The target is UPF0147 protein B6U78_02595.

Target sequence: MEKYEEIIKMMDALINDRTIPRNIRGAIDEAKNVLINSKDEEVVKISSAINILDEITNDPNMPLYARTRIWNIVSRLEEIRTKLEK

Starting nanobody (both chains numbered sequentially): QVQLVESGGGLVQAGGSLRLSCAASGRTSSVVQMGWFRQAQGKEREFVATILLFSGRTYYTNSVKGRFTISRDDATNTVYLQMNSLKPEDTAIYYCAAFKPYYYDDDELLGPVSYWGQGTQVTVSS

Predicted starting complex, target first:
């Protein structure tokens, strides 16, 4: 939980941003819930969250700034996953 | 700060190839993503390709998949866009961009989290 605290805050900022389409905000919320609530192993949870975010990055309705911030979140999740896998 | 310099644009016939380069200089150690965006006359700037610098993970807009390849030279802080099978609809100004980490808790960000090059024109004739 504590290791995801900053990432969750980044996700919450996007989830609460009404200039971002609702389907995109919903997918970010789903990825957040996987990180917080899934009982899977940490690497699996992170990979699942990344896959959810990947699916929305090609949505043509996504604002350009949201794309870059979602990719920023993915980069942070990949860093954590790599450290867990050694 | 981060400075970006694009090169490699030009005029090419449809079906041809170009390779764009973007060299990053300055305070580049915190840059986590680089990419290419383009703007055709009369249109909004759109995403083309990006690479996440920690993992090497890449993303492409659908219209360029299989034709364009983004790559990176870590030693020189340079990213490339290899553009093959070019079409007239690829005609645009191509911008290199670099992004630093976005941190929500830091409301006092003292500079941009995104940096853009001057752009390089790619023109594909039919």
């Amino acid at each position: 939980m504590e290791k995801y605290e900053e990432i969750i805050k980044m996700m919450d900022a996007l989830i609460n941003d009404r200039t971002i389409p609702r389907n995109i905000r919903g997918a970010i919320d789903e990825a957040k819930n996987v990180l917080i609530n899934s009982k899977d192993e940490e690497v699996v949870k992170i990979s699942s969250a990344i896959n959810i975010l990947d699916e929305i990055t090609n949505d043509p309705n996504m604002p350009l700034y949201a794309r870059t911030r979602i990719w920023n979140i993915v980069s942070r999740l990949e860093e954590i996953r790599t450290k867990l896998e050694k | 700060q981060v400075q970006l310099v694009e090169s490699g644009g030009g005029l090419v016939q449809a079906g041809g190839s170009l390779r764009l380069s973007c060299a990053a200089s300055g305070r580049t150690s915190s840059v986590v993503q680089m990419g290419w965006f383009r703007q055709a006359q009369g249109k909004e700037r759109e995403f083309v390709a990006t690479i996440l610098l920690f993992s090497g993970r890449t993303y492409y807009t659908n219209s360029v998949k299989g034709r364009f390849t983004i790559s990176r030279d870590d030693a020189t802080n340079t990213v490339y866009l290899q553009m093959n099978s070019l079409k007239p609809e690829d005609t645009a100004i191509y911008y290199c961009a670099a992004f630093k980490p976005y941190y929500y808790d830091d409301d006092e960000l003292l500079g941009p989290v995104s940096y853009w090059g001057q752009g390089t024109q790619v023109t594909v004739s039919s």

All structures and binding effects here come from computational prediction, not measurement.

## Step 1: position 33

The mutant has Q to A at position 33; predicted binding is greatly enhanced. In CDR1, Q33 rests against target W71, whereas alanine hardly reaches it. Binder F99 now meets W71, although binder Y103 leaves target R76. The smaller side chain probably lets the tryptophan settle among hydrophobic neighbors. This design becomes the parent.

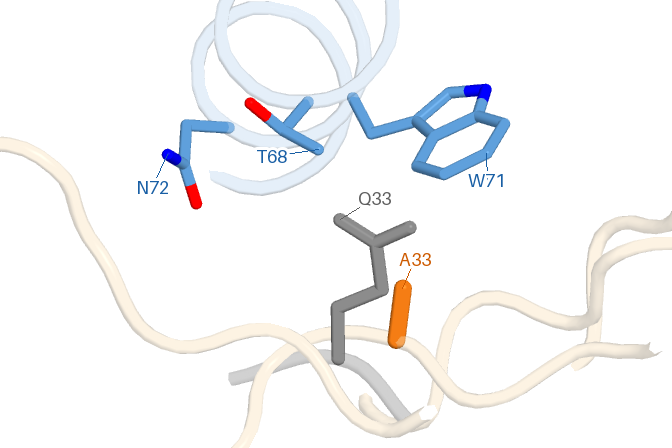
Q to A at position 33 near target T68, W71 and N72, with the old side chain gray, the new one orange and the target blue. The close-ups each come from a single predicted structure, whose polar contacts are dashed; some don't hold up in repeat predictions, and the text doesn't count them.

## Step 2: positions 54, 57 and 101

With F to W at position 54, R to F at 57 and P to G at 101, the binder is predicted to grip far worse. No reliable pose emerges. Losing the salt bridges from CDR2's R57 to target D54 and E78 is a plausible cause, but the swaps cannot be separated. The parent stays.

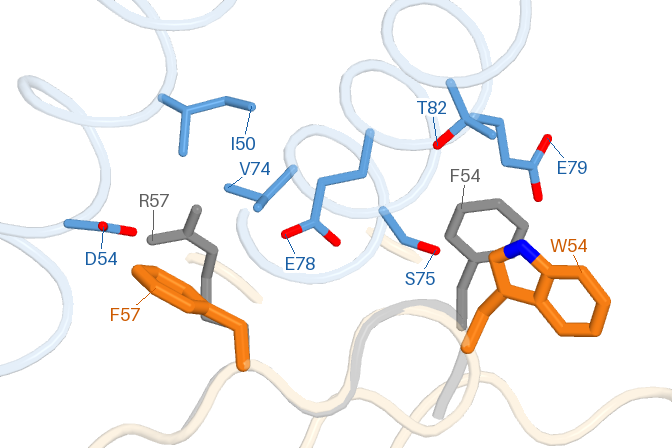
F to W at 54 and R to F at 57, overlaid on the parent's pose near target D54, E78 and T82.

## Step 3: position 52

What is modeled here is L to Y at position 52, and it appears to impair binding severely. CDR2's L52 nestles against target W71 and V74, while the variant cannot be placed with confidence. Tyrosine is probably too bulky for that spot, and leucine stays.

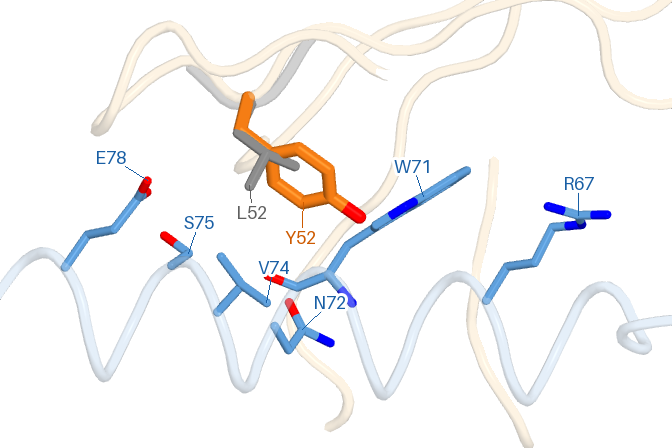
L to Y at 52, overlaid on the parent's pose near target W71 and V74.

## Step 4: position 54

With F to L at position 54, the modeled binder may well bind less avidly. CDR2's F54 lies across target E78, E79 and T82, but leucine reaches only the glutamates. The ring seems to cover this stretch of helix better, and it is retained.

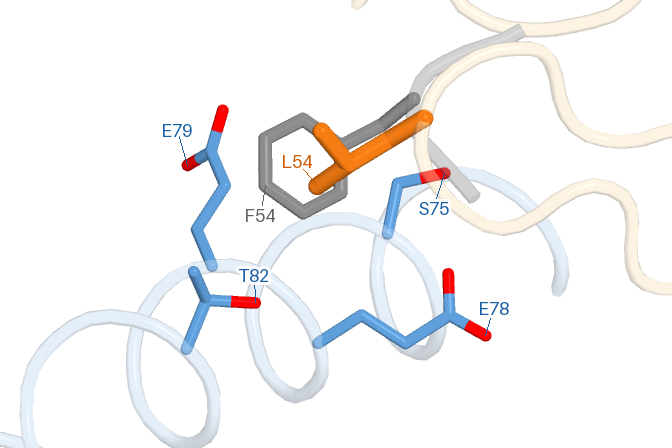
F to L at 54 beside target E78, E79 and T82.

## Step 5: positions 31, 54 and 100

Where V to I at position 31, F to V at 54 and K to L at 100 are made, predicted affinity slips. Position 31 makes no lasting contact either way, and binder L100 and Y102 gain contacts with target N72. However, V54 touches only target E79, suggesting lost coverage again. The parent stays.

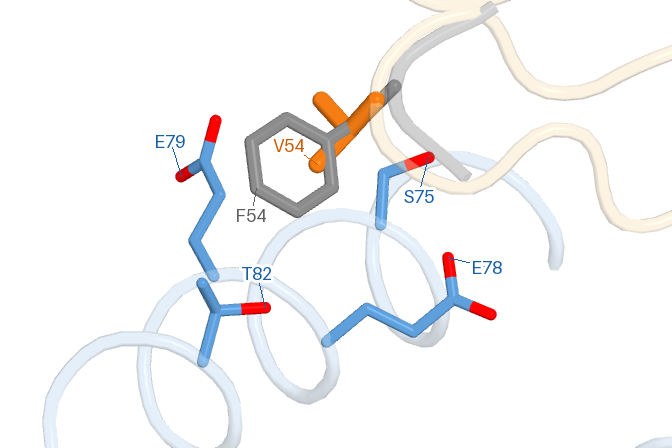
F to V at 54 beside target E78, E79 and T82.

## Step 6: positions 52 and 54

The mutant has L to E at position 52 and F to Y at 54; predicted binding is sharply diminished. It has no dependable pose and is dropped. Burying a charge where leucine met target W71 and V74 would be costly, though the tyrosine may contribute.

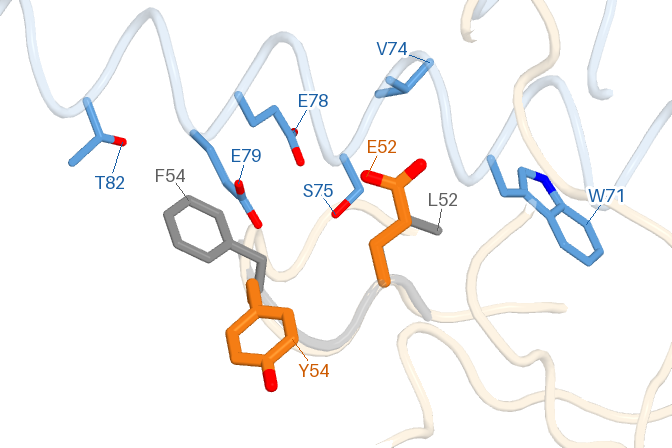
L to E at 52 and F to Y at 54, overlaid on the parent's pose near target W71, V74 and E78.

## Step 7: positions 59 and 102

With Y to Q at position 59 and Y to E at 102, the binder is expected to grip far worse. In the parent, Y59 lies against target D54, T57 and W71, and Y102 against target R69. Removing both rings may sacrifice too much packing, but there is no trustworthy pose to check. Neither swap is kept.

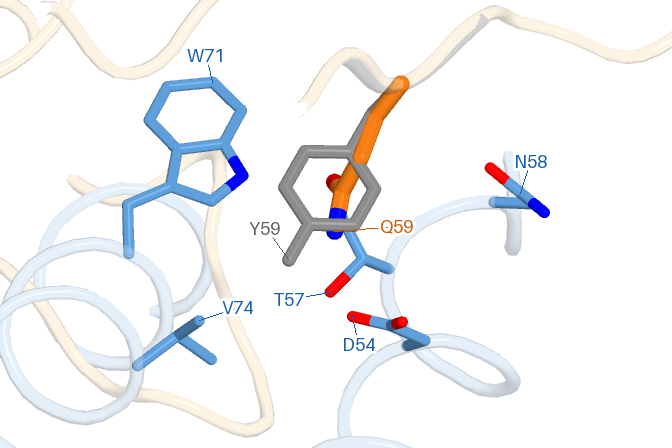
Y to Q at 59, overlaid on the parent's pose near target D54, T57 and W71.

## Step 8: positions 99 and 103

Modeled here are F to Y at position 99 and Y to W at 103, which appear to impair binding greatly. In CDR3, F99 contacts target L64, T68 and W71, while Y103 only grazes target E6. A buried hydroxyl at 99 or extra bulk at 103 could be responsible, but the variant's placement is uncertain. The parent stays.

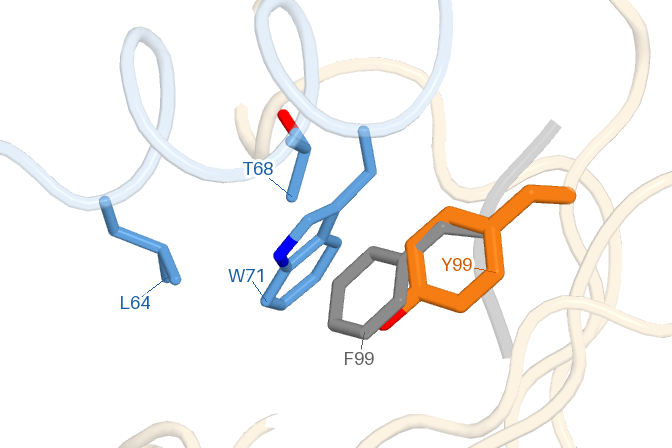
F to Y at 99 near target L64, T68 and W71.

## Step 9: positions 99 and 102

With F to V at position 99 and Y to F at 102, the modeled binder may well bind more avidly. V99 gives up target L64 but keeps T68 and W71. Where Y102 touched only target R69, F102 also meets M10 and N72 and makes backbone hydrogen bonds to N72 and R76. Binder V32 and K100 engage target N72 too, suggesting that the pair reseats the loops. Both swaps carry forward.

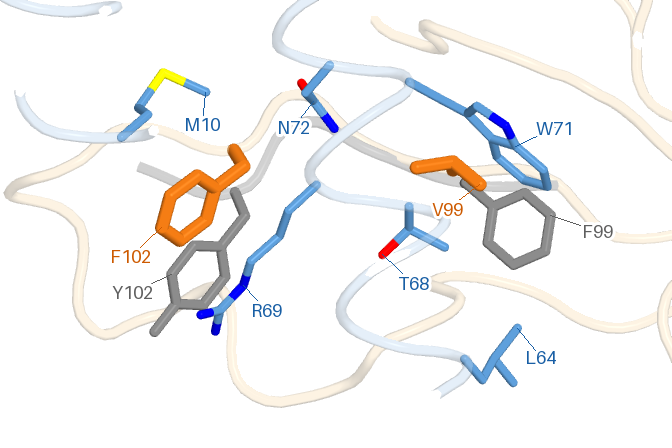
F to V at 99 and Y to F at 102 near target M10, T68, W71 and N72.

## Step 10: positions 102, 110 and 112

Where F to Q at position 102, L to E at 110 and P to G at 112 are made, predicted affinity climbs. Q102 leaves target M10 but keeps its backbone bonds and adds hydrogen bonds to target T68 and the R69 backbone. Unlike the proline, G112 bonds through its backbone to target T68, while position 110 still has no steady contact.

Binder Y104 picks up target M10, and binder D106 and D107 gain backbone bonds to target R69. Together, the swaps seem to give CDR3 a richer polar network, and all three enter the parent.

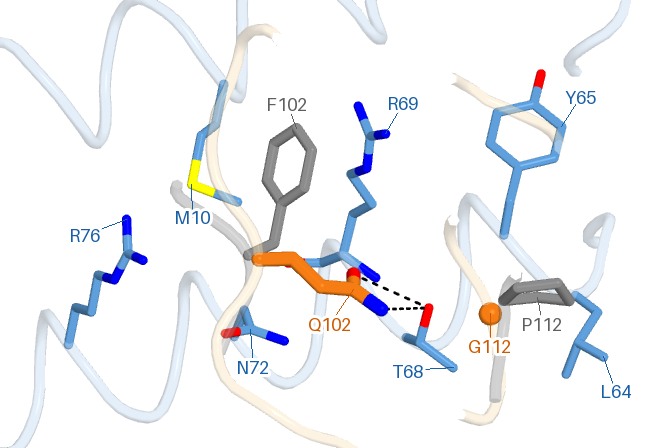
F to Q at 102 and P to G at 112 near target T68, R69 and N72.

## Step 11: positions 54, 104 and 106

The mutant has F to K at position 54, Y to F at 104 and D to N at 106; predicted binding is diminished. K54 forms a salt bridge with target E79 but abandons E78 and T82. Residue 104 shifts from target E6, K9 and M10 to A13, and target R69 trades binder residues 106 and 107 for 109 and 110. The new contacts apparently fail to compensate, and the parent stays.

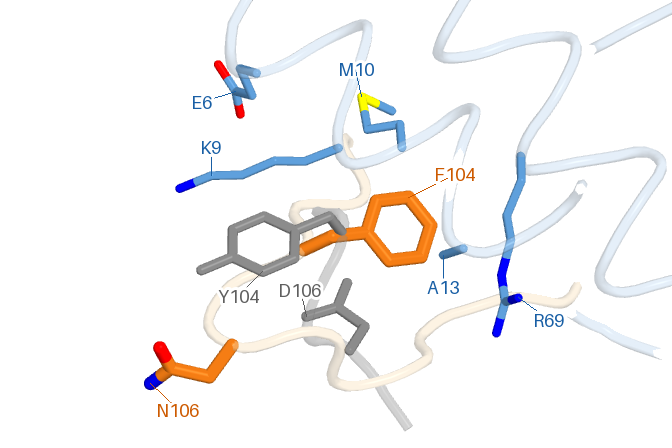
Y to F at 104 and D to N at 106 near target E6, A13 and R69.

## Step 12: position 59

With Y to F at position 59, the binder is predicted to grip about the same. The hydrogen bond to target D54 disappears, but the ring still covers D54, T57 and W71. Packing therefore seems to matter more here than the hydroxyl. The parent keeps tyrosine.

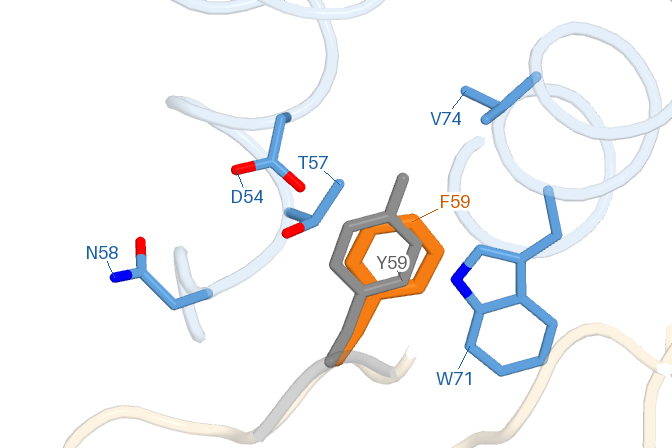
Y to F at 59 beside target D54, T57 and W71.

## Step 13: positions 32 and 108

This model has V to L at position 32 and E to L at 108, which appear to leave binding essentially unaffected. L32 adds target S75 to its N72 contact, and L108 removes a negative charge near target D17. Several CDR3 hydrogen bonds to target R69 vanish as others form, so gains and losses may cancel. Neither swap is kept.

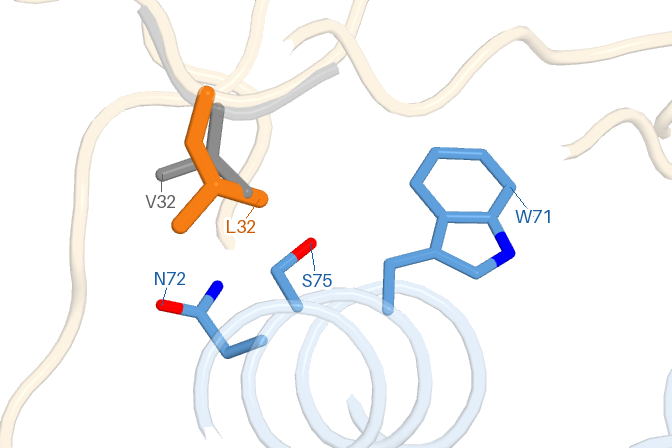
V to L at 32 near target N72 and S75.

## Step 14: position 55

With S to D at position 55, the modeled binder may well bind far less avidly. CDR2's S55 hydrogen-bonds to target E78, and the variant finds no convincing pose. Aspartate probably replaces that bond with repulsion between carboxylates. Serine stays.

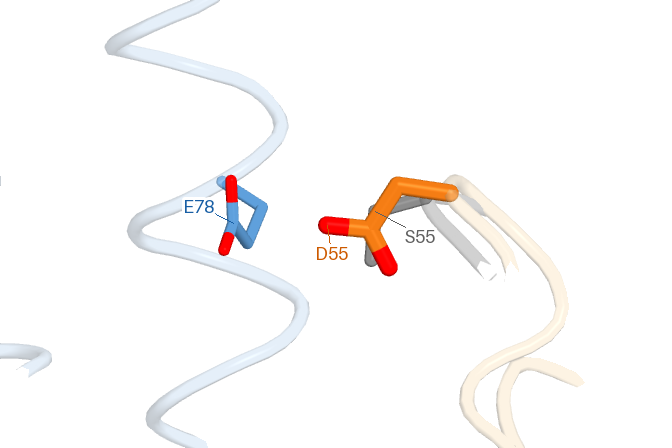
S to D at 55, overlaid on the parent's pose beside target E78.

## Step 15: positions 104 and 112

Where Y to F at position 104 and G to Y at 112 are made, predicted affinity slips. F104 preserves the contacts with target E6, K9 and M10. Y112 exchanges glycine's backbone bond to target T68 for packing against L64 and Y65, making it the likelier cause, though it is not isolated. The parent stays.

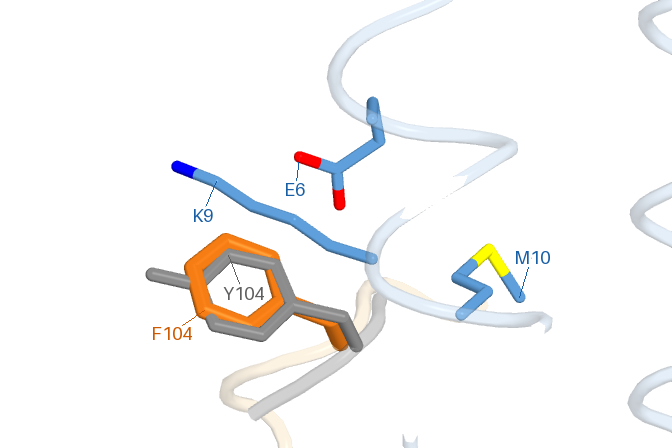
Y to F at 104 beside target E6, K9 and M10.

## Step 16: position 106

The mutant has D to E at position 106; predicted binding is roughly preserved. Binder residues 106 and 107 both lose their backbone bonds to target R69, suggesting that these contribute little. The parent keeps aspartate.

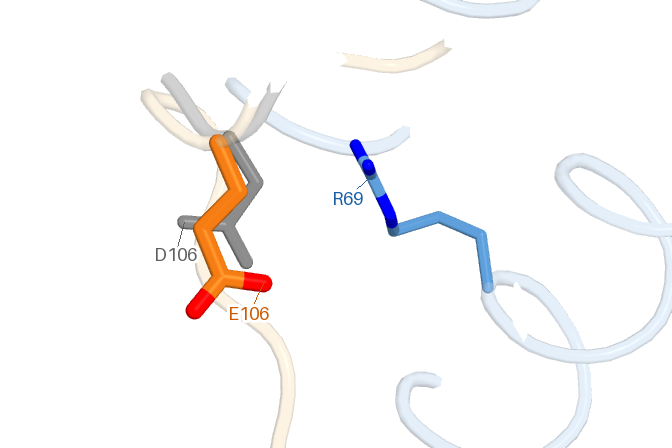
D to E at 106 near target R69.

## Step 17: positions 52 and 103

With L to I at position 52 and Y to H at 103, the binder is expected to grip about the same. I52 holds target W71 while exchanging V74 for S75. H103 replaces packing against target R76 with hydrogen bonds to E6 and R76, plus a backbone bond to R69. These look like even trades, and the parent stays.

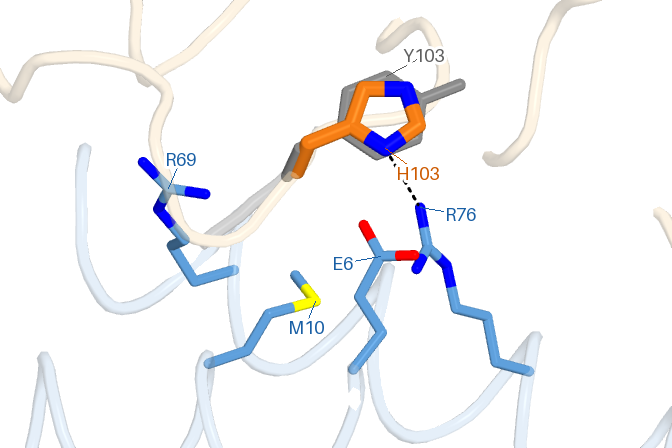
Y to H at 103 near target E6, R69 and R76.

## What the predictions favor

The best design comes from step 10 and is predicted to bind far better than the start. It carries A33, V99, Q102, E110 and G112.

Final sequence: QVQLVESGGGLVQAGGSLRLSCAASGRTSSVVAMGWFRQAQGKEREFVATILLFSGRTYYTNSVKGRFTISRDDATNTVYLQMNSLKPEDTAIYYCAAVKPQYYDDDELEGGVSYWGQGTQVTVSS

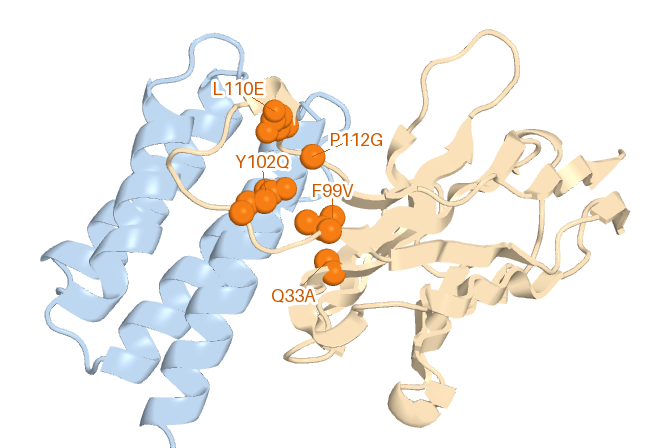
The final complex, with the target pale blue, the binder pale orange and side chains that differ from the start as orange spheres.

The predictions favor a close-fitting, mostly hydrophobic surround for target W71, built from binder F37, F47, T50, L52, Y59 and V99, with a small residue at 33. Position 52 suits a medium aliphatic side chain, and 59 an aromatic ring with or without its hydroxyl.

Along the target's acidic patch, they favor phenylalanine at binder position 54 and a neutral hydrogen-bond donor at 55, with binder R57 bridging target D54 and E78. In CDR3, glutamine at 102 and glycine at 112 suit the surface around target T68, although their support comes from combined swaps.

The clearest things to avoid are a bulky ring at binder position 52, a smaller aliphatic residue at 54 and a negative charge at 55. Extra contacts alone do not ensure better predicted binding.